# Side-chain replacements in a nanobody against a Synergistales protein

The target is the polymerase beta nucleotidyltransferase domain-containing protein from Synergistales.

Target sequence: MLSDTSLTFIRSVAEEYGAARVWLFGSCLTGPEGEAKDIDLAVEGLSSKDYHAFWDRLLWADELGGKPVDVIRVEDNGFLVPIILDEGAEIYADREPQKIALHRV

Starting nanobody, numbered sequentially along its chain: QLQLVESGGGLVQAGGSMRLSCAASGSIIDTSFGWHRQAPGKQRELVAAILEEYPRYDDSVKGRFTISRDNTKNTVYLQMNSLKVEDTAVYYCARRDIFSSHKKYWGQGTQVTVSS

Here is the predicted structure of the unmutated complex.
């Protein structure tokens, strides 16, 4: 699982770039806190340019401990998106937060 | 085995321009590149980065510096315009592989000195 510090940082970057929603998925949803080896995110509400800037910001962030970061853009990637939205944890929402997936955190 | 070599640094008067180059010994596809700088007594800071064709800049250099890449020459550039004395630093080229980004790979650095 990711640490609280890593999650707080990712949310701050999402707000800075104006993302609408961000999900965490993959192996970082499970296991002991802070022991995730990689970071898998899905982001909604960024243009292609701002999505690349968001991803690159995270790639260079010492706050994430140099872990590999993979970011998919929800608008571009259809076959993984239903799985991520069903099984992932929504970690950030700009407006109208519907539900927090507390049982997954 | 991967090497990054910076060039183009030197002395320049305030308001002047300078172009830095970073040559990589291998392909730069599937990487992010960053130019960092370190002034005496300060921590190294990211100045500009480029992922594919999408650049990103620190606010202190936005509008004055331009990062670019040439994948056919495996080279990344930093064009620096309207230079200020506070831009004086050692400039480092660095890369992160997108898929194995546990380590940053660094060049040796090149000195940029901006005189008033």
């Amino acid at each position: 699982m990711l640490s609280d510090t890593s999650l707080t940082f990712i949310r701050s970057v999402a707000e800075e770039y104006g993302a609408a929603r961000v999900w965490l998925f993959g192996s970082c949803l499970t296991g002991p806190e802070g022991e995730a080896k990689d970071i898998d995110l899905a982001v909604e509400g960024l243009s292609s340019k701002d999505y690349h800037a968001f991803w690159d910001r995270l790639l260079w962030a010492d706050e994430l401990g140099g872990k590999p970061v993979d970011v998919i853009r929800v608008e571009d990637n259809g076959f993984l998106v239903p799985i991520i939205l069903d099984e992932g944890a929504e970690i950030y929402a700009d407006r109208e937060p519907q539900k927090i997936a507390l049982h997954r955190v | 085995q991967l090497q990054l070599v910076e060039s183009g640094g030197g002395l320049v008067q305030a308001g002047g321009s300078m172009r830095l180059s970073c040559a990589a010994s291998g392909s730069i596809i599937d990487t992010s590149f960053g130019w960092h700088r370190q002034a005496p007594g300060k921590q190294r800071e990211l100045v500009a980065a480029i992922l594919e064709e999408y650049p990103r800049y620190d606010d202190s250099v936005k509008g004055r510096f331009t990062i670019s890449r040439d994948n056919t020459k495996n080279t990344v550039y930093l064009q620096m315009n309207s230079l200020k004395v506070e831009d004086t630093a050692v400039y480092y080229c660095a890369r992160r592989d997108i898929f194995s980004s546990h380590k940053k790979y660094w060049g040796q650095g090149t000195q940029v000195t901006v005189s008033s």

Every structure and outcome here comes from computational prediction, with no laboratory measurement behind it.

## Ser32→Phe and Tyr54→Phe

Combining Ser32→Phe in the nanobody's CDR1 loop with Tyr54→Phe in CDR2 is predicted to be severely damaging. In the starting design, Ser32 hydrogen-bonds to the target's Asp56 and Trp60, while Tyr54 rests against its Lys49 and His52. Phenylalanine lacks serine's hydroxyl and needs far more room, which may be the trouble, but the variant has no reliable modelled complex to check. The starting sequence remains the working design.

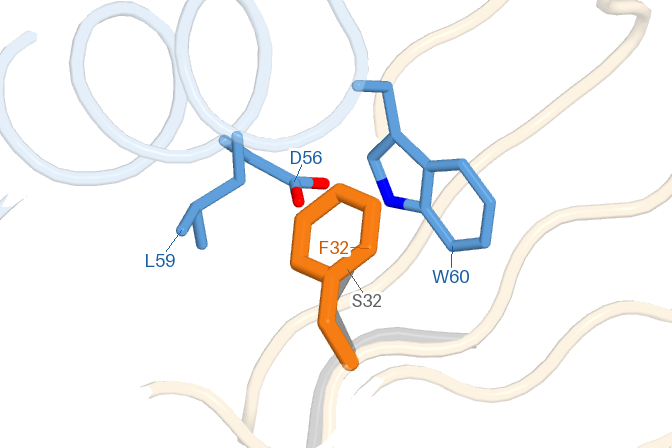
Ser32→Phe overlaid on the earlier pose, with the old side chain gray, the new one orange, and target residues Asp56, Leu59 and Trp60 blue. Throughout, dashed lines are the polar contacts of just the one model drawn; the text follows the consensus of the predictions, so the two can differ.

## Arg56→Ile

With Arg56→Ile in CDR2, predicted affinity rises sharply. The arginine lies against the target's Ala53 and Arg57, bringing positive charges close together. Isoleucine keeps those neighbours without the charge and also packs against target Asp56, so relief of repulsion and a closer fit probably both help.

Elsewhere, the backbones of binder Ile50 and Leu51 gain hydrogen bonds to target Asp56, and framework Leu46 meets target Trp60, although binder Lys104 loses its salt bridge to target Asp62. This variant becomes the working design.

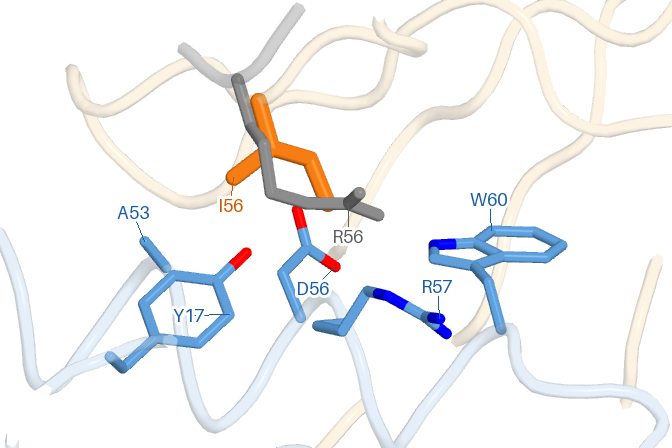
Arg56→Ile among target residues Ala53, Asp56 and Arg57.

## Tyr54→Asp and Phe99→Gly

Tyr54→Asp in CDR2, together with Phe99→Gly in CDR3, is predicted to strengthen binding. Aspartate stays against target Lys49 and His52 and adds a hydrogen bond to the histidine; its negative charge may also suit the nearby lysine. Binder position 99 is peripheral, grazing target Trp55 before and Asp70 afterwards.

Binder Leu51 loses its packing against target Asp56, and binder Arg96 its hydrogen bonds to the target backbone at Leu59 and Lys67. Both replacements are carried forward, though their contributions cannot be separated.

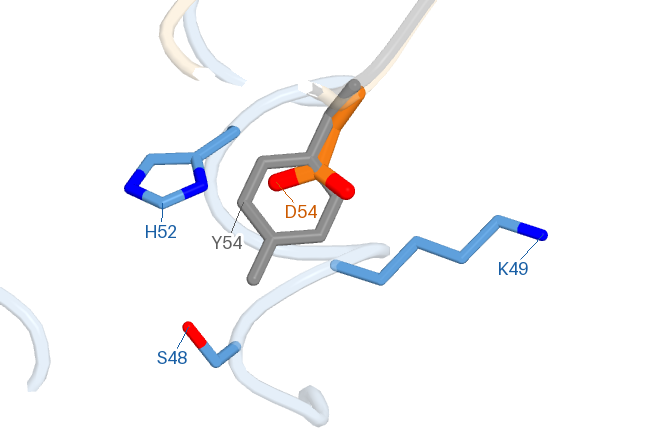
Tyr54→Asp beside target residues Ser48, Lys49 and His52.

## Leu51→Thr and Asp54→Asn

Predicted binding is much weaker with Leu51→Thr and Asp54→Asn, both in CDR2. Leucine covers the target's His52 and Trp55 rings, and threonine trades that packing for another hydrogen bond to target Asp56. Asparagine stays by target Lys49 but leaves His52 to bond with Asp50. Both positions thus let go of the histidine, and the new polar contacts apparently fail to compensate. Neither replacement is kept.

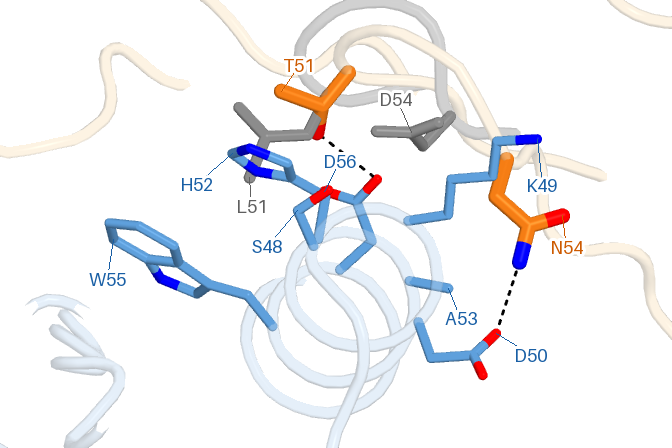
Leu51→Thr and Asp54→Asn with target residues Lys49, Asp50, His52, Trp55 and Asp56.

## Asp54→Pro

On its own, Asp54→Pro is predicted to diminish binding greatly. Proline still touches target Lys49 but neither packs against His52 nor bonds to it, and binder Leu51 loses that histidine too. New contacts elsewhere, including binder Ala49 against target Trp60, do not rescue the variant. Losing the hold on target His52 is a plausible cause, perhaps compounded by proline's constraint on the CDR2 backbone.

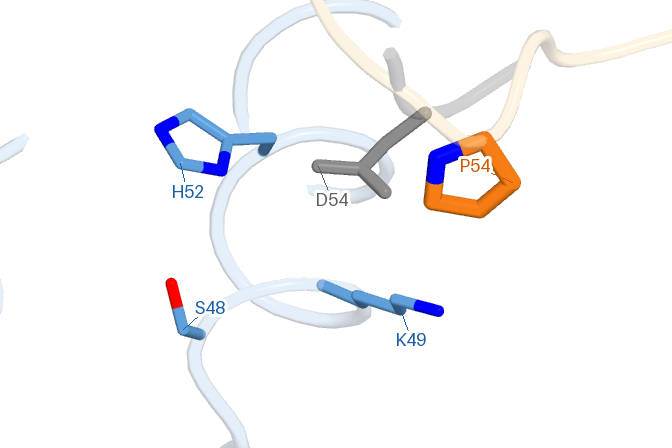
Asp54→Pro next to target residues Ser48, Lys49 and His52.

## Leu51→Ile

Predicted affinity falls steeply with Leu51→Ile in CDR2. The nanobody settles differently, and the new side chain lies against target Ala53, Asp56, Arg57 and Trp60 instead of His52 and Trp55. Binder Glu52 leaves target His52, while binder Asp54 loses its bond to that histidine and its packing against target Lys49. Isoleucine matches leucine in size but branches nearer the backbone, which suggests that shape matters here as well as hydrophobicity.

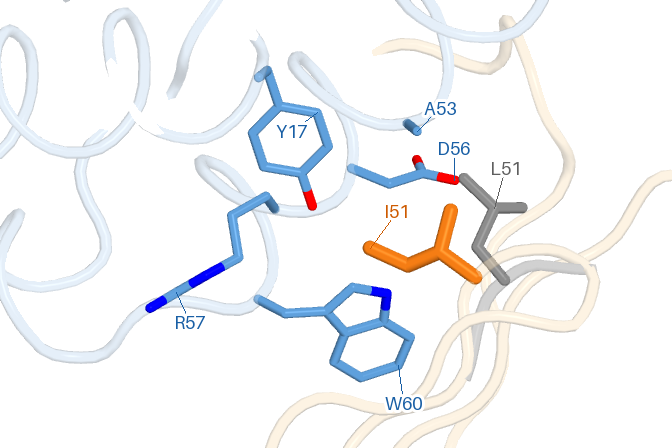
Leu51→Ile, with the old binder overlaid on the new pose, near target residues Ala53, Asp56, Arg57 and Trp60.

## Ile56→Arg and Arg96→Lys

Pairing Ile56→Arg in CDR2 with Arg96→Lys in CDR3 is predicted to weaken binding drastically. In the working design, Arg96 lies along target Leu59 and Trp60 and hydrogen-bonds to the backbone of Gly66. The variant cannot be placed on the target with confidence. Lysine may be a poor substitute for arginine's flat, hydrogen-bonding tip, and arginine at binder position 56 may renew the repulsion with target Arg57.

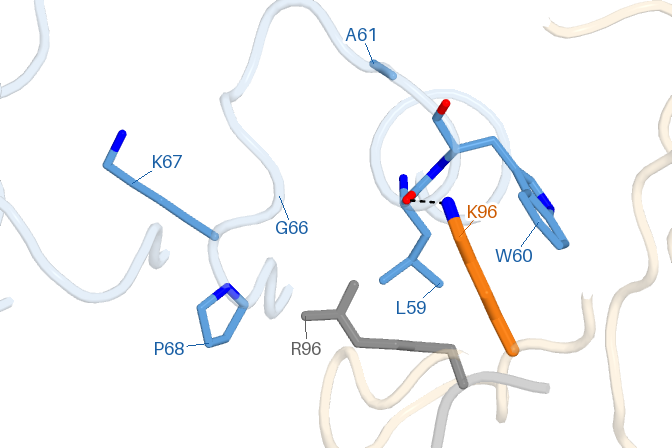
Arg96→Lys with target residues Leu59, Trp60, Gly66 and Lys67.

## Ile50→Leu and Arg95→Ile

The variant carrying Ile50→Leu in CDR2 and Arg95→Ile in CDR3 has far weaker predicted binding. Ile50 bonds to target Asp56 through its backbone, and Arg95 only skims target Trp60, so direct side-chain contacts do not explain the loss. No dependable pose emerges. One or both residues might instead support the shape of the binding loops.

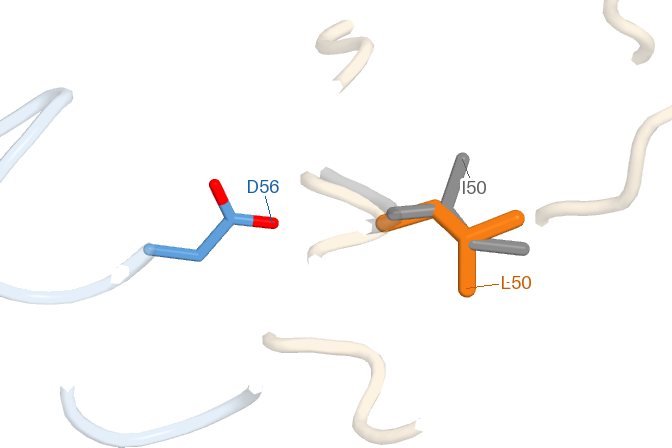
Ile50→Leu superimposed on the earlier pose, beside target Asp56.

## Leu51→Thr and Gly99→Ile

Together, Leu51→Thr in CDR2 and Gly99→Ile in CDR3 are predicted to be highly damaging. The variant's placement is uncertain, but threonine probably again fails to replace leucine's packing against target His52 and Trp55. Gly99 scarcely reaches target Asp70, although a branched residue there could restrict the loop. The working design is unchanged.

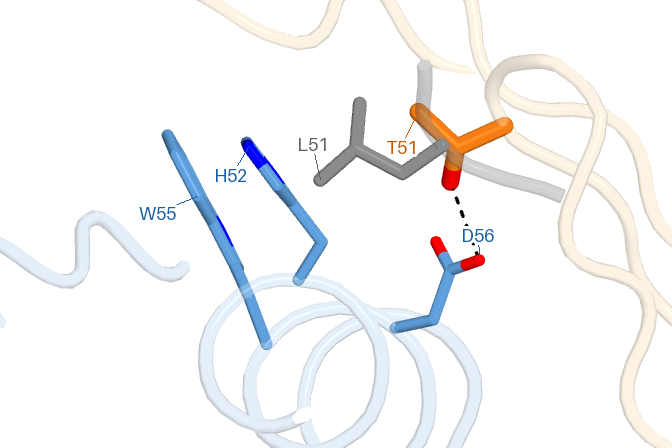
Leu51→Thr alongside target residues His52, Trp55 and Asp56.

## Ile56→Val

Shortening a CDR2 side chain through Ile56→Val makes predicted affinity fall sharply. Valine retains the contacts with target Ala53 and Arg57 but no longer reaches Asp56. Since valine and isoleucine are both uncharged, avoiding repulsion seems to be only part of this position's job. Isoleucine's extra carbon probably completes the fit against the target helix.

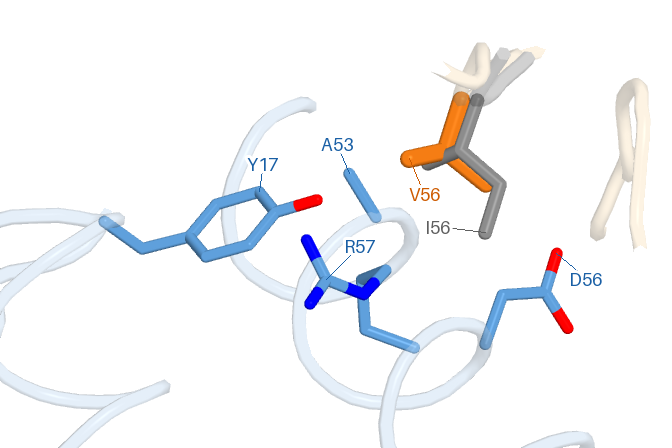
Ile56→Val facing target residues Tyr17, Ala53, Asp56 and Arg57.

## Asp54→Trp and Lys104→Phe

Asp54→Trp in CDR2 and Lys104→Phe in CDR3 are jointly predicted to weaken binding severely. Tryptophan puts a bulky ring where a small acid bonds to target His52, and phenylalanine replaces a flexible chain lying against target Trp60. Either could fit poorly, but without a trustworthy model of the complex, neither can be singled out.

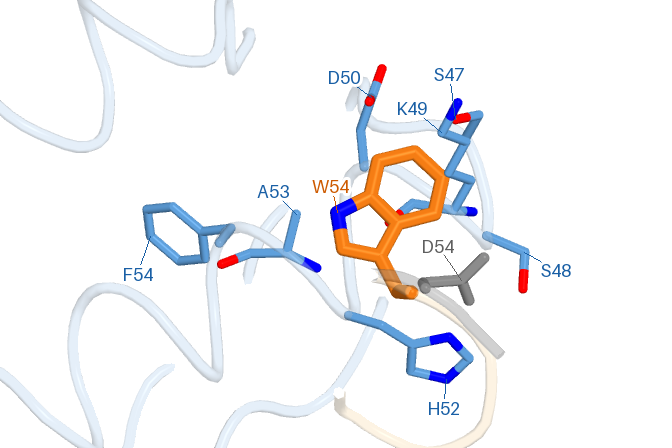
Asp54→Trp overlaid on the earlier pose, near target residues Ser48, Lys49, Asp50 and His52.

## Asp54→Tyr and Ile56→Arg

Predicted binding is weaker when Asp54→Tyr and Ile56→Arg restore the starting CDR2. Tyrosine keeps the packing against target Lys49 and His52, but its hydrogen bond goes to Ser48 instead of the histidine. Arginine gives up packing against target Ala53 and Asp56 and brings its charge back beside Arg57, a likely cost. Binder Arg96 regains bonds to the target backbone, yet the working design stays ahead.

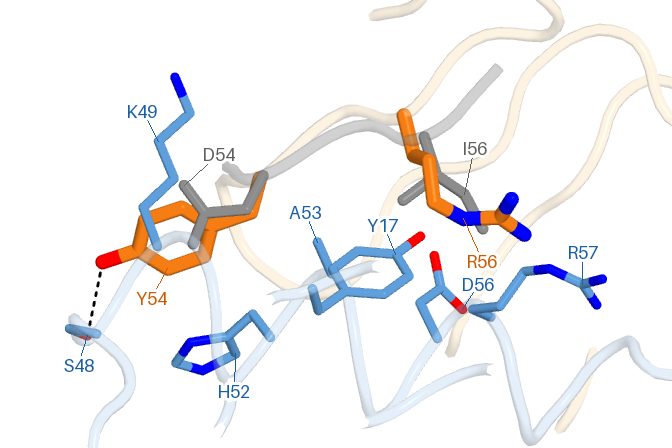
Asp54→Tyr and Ile56→Arg with target residues Ser48, Lys49, His52, Asp56 and Arg57.

## Lys104→Gly

Lys104→Gly in CDR3 is predicted to be very damaging. In the working design this lysine has no salt bridge to target Asp62, but it still rests against Trp60. Glycine removes the whole side chain, and no convincing bound arrangement is found. Lysine's long hydrocarbon stem may be useful packing material against the ring, or glycine may leave the loop too flexible.

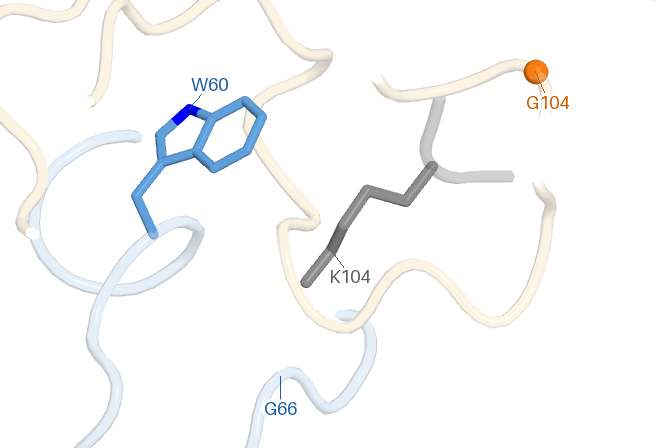
Lys104→Gly superimposed on the earlier pose, with target residues Trp60 and Gly66.

## Gly34→Phe and Arg96→Tyr

With Gly34→Phe in CDR1 and Arg96→Tyr in CDR3, predicted affinity falls a long way. Gly34 only brushes target Trp60, and a ring here could crowd the space that the tryptophan occupies. Tyrosine, meanwhile, may not reproduce arginine's bond to the backbone of target Gly66. Both ideas are tentative because the variant's pose is unresolved.

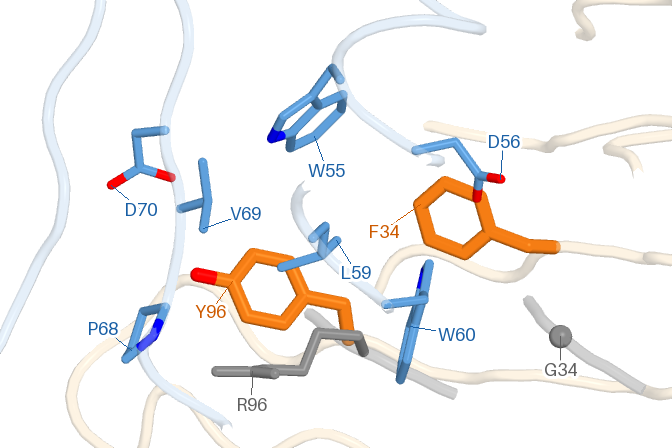
Gly34→Phe and Arg96→Tyr among target residues Trp55, Leu59, Trp60 and Pro68.

## Ile50→Asn and Arg95→Trp

Ile50→Asn in CDR2 plus Arg95→Trp in CDR3 is predicted to diminish binding heavily. The original residues offer only a backbone bond to target Asp56 and a glancing contact with Trp60, and the variant yields no reliable complex, so contacts explain little. A structural role is again possible, but since these positions change together, it is unclear which is sensitive.

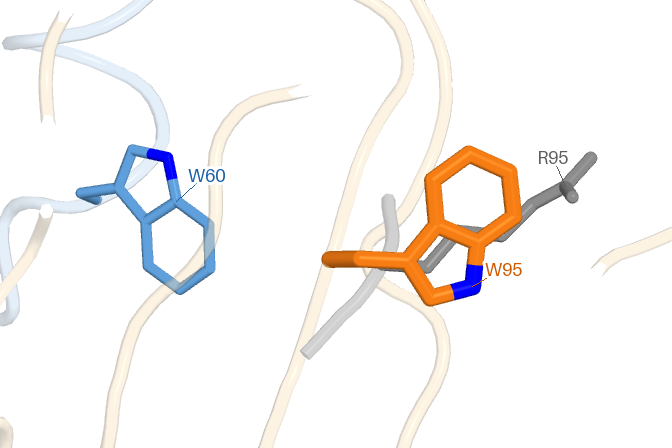
Arg95→Trp near target Trp60.

## Ala94→Ser and Arg95→Tyr

The adjacent CDR3 replacements Ala94→Ser and Arg95→Tyr are predicted to weaken binding. Serine sits against target Trp60 as alanine does, position 95 remains marginal, and binder Arg96 even gains bonds to the target backbone at Leu59 and Lys67. These contacts do not account for the decline, though a polar hydroxyl may suit the spot beside the ring less well. The pair is dropped.

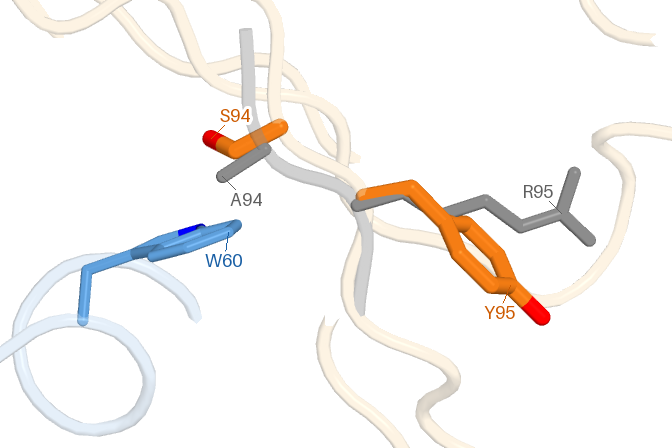
Ala94→Ser and Arg95→Tyr beside target Trp60.

## Phe33→Met and His102→Gly

Phe33→Met in CDR1, combined with His102→Gly in CDR3, is predicted to boost binding. Phe33 hardly meets target Trp60, and methionine makes no consistent target contact. His102 packs against target Pro68 and hydrogen-bonds to Asp70, whereas glycine merely grazes the proline.

The gains appear elsewhere: binder Leu51 packs against target Asp56 again, and binder Arg96 recovers its bonds to the target backbone at Leu59 and Lys67. Those contacts also return in some less favorable variants, so they are at best a partial explanation. Both replacements enter the working design.

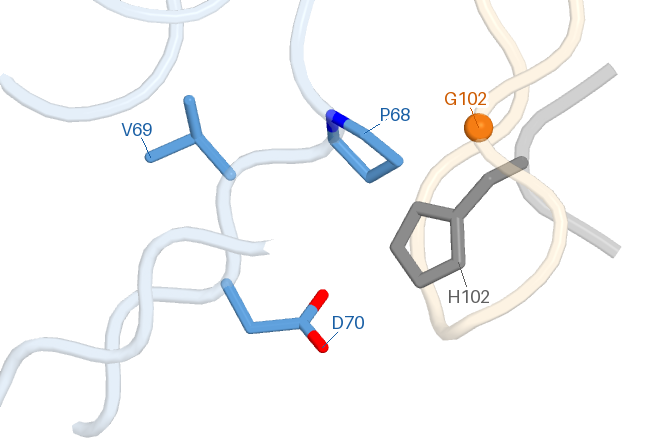
His102→Gly next to target residues Pro68, Val69 and Asp70.

## Asp54→Tyr and Ile56→Arg in the updated design

Applied to the new working design, Asp54→Tyr and Ile56→Arg are again predicted to be damaging. Tyrosine bonds to target Ser48 in place of His52, and arginine, despite bonding to the backbone of target Asp56, sits near the positive Arg57.

Binder Ile50 and Leu51 lose their backbone bonds to target Asp56, and framework Leu46 leaves target Trp60. Gains that include the salt bridge from binder Lys104 to target Asp62 appear insufficient, and neither replacement is kept.

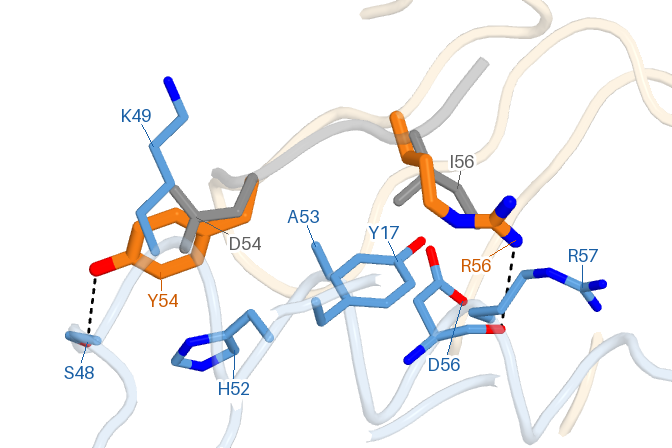
Asp54→Tyr and Ile56→Arg facing target residues Ser48, His52, Ala53, Asp56 and Arg57.

## The final design

The best design overall carries Phe33→Met, Tyr54→Asp, Arg56→Ile, Phe99→Gly and His102→Gly. Its predicted binding is much stronger than that of the starting nanobody, and its interface is modelled with confidence.

Final sequence: QLQLVESGGGLVQAGGSMRLSCAASGSIIDTSMGWHRQAPGKQRELVAAILEEDPIYDDSVKGRFTISRDNTKNTVYLQMNSLKVEDTAVYYCARRDIGSSGKKYWGQGTQVTVSS

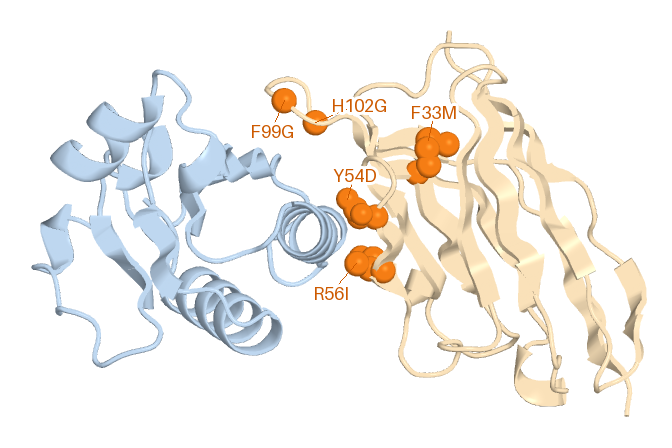
The whole final complex, with the target pale blue, the binder pale orange, and side chains that differ from the start as orange spheres.

## What this target wants from a binder

Along the target's helical surface from Lys49 to Arg57, the predictions favor a closely fitted CDR2. That means leucine at binder position 51 against target His52 and Trp55, aspartate at 54 bonding to target His52, and isoleucine at 56 against target Ala53 and Asp56. The binder backbone at 50 and 51 also bonds to that target aspartate.

Around target Trp60, the favored design places Ser32, His36, Leu46, Ala94, Arg96, Lys104 and Trp106, so framework residues share the work with the loops. Small, polar Ser32 supplies hydrogen bonds, and long Arg96 reaches the target backbone. Of this group, only Lys104 is tested alone. Methionine at binder position 33 and glycines at 99 and 102 are favored only as parts of pairs.

The predictions argue against a positive charge facing target Arg57 and, in the binder, against valine at 56, branching near the backbone at 51, proline at 54 and glycine at 104. Paired replacements also suggest avoiding new aromatic bulk around target Trp60 and leaving binder Ile50 and Arg95 alone. At positions 51 and 56, even a closely related hydrophobic side chain is predicted to weaken binding greatly.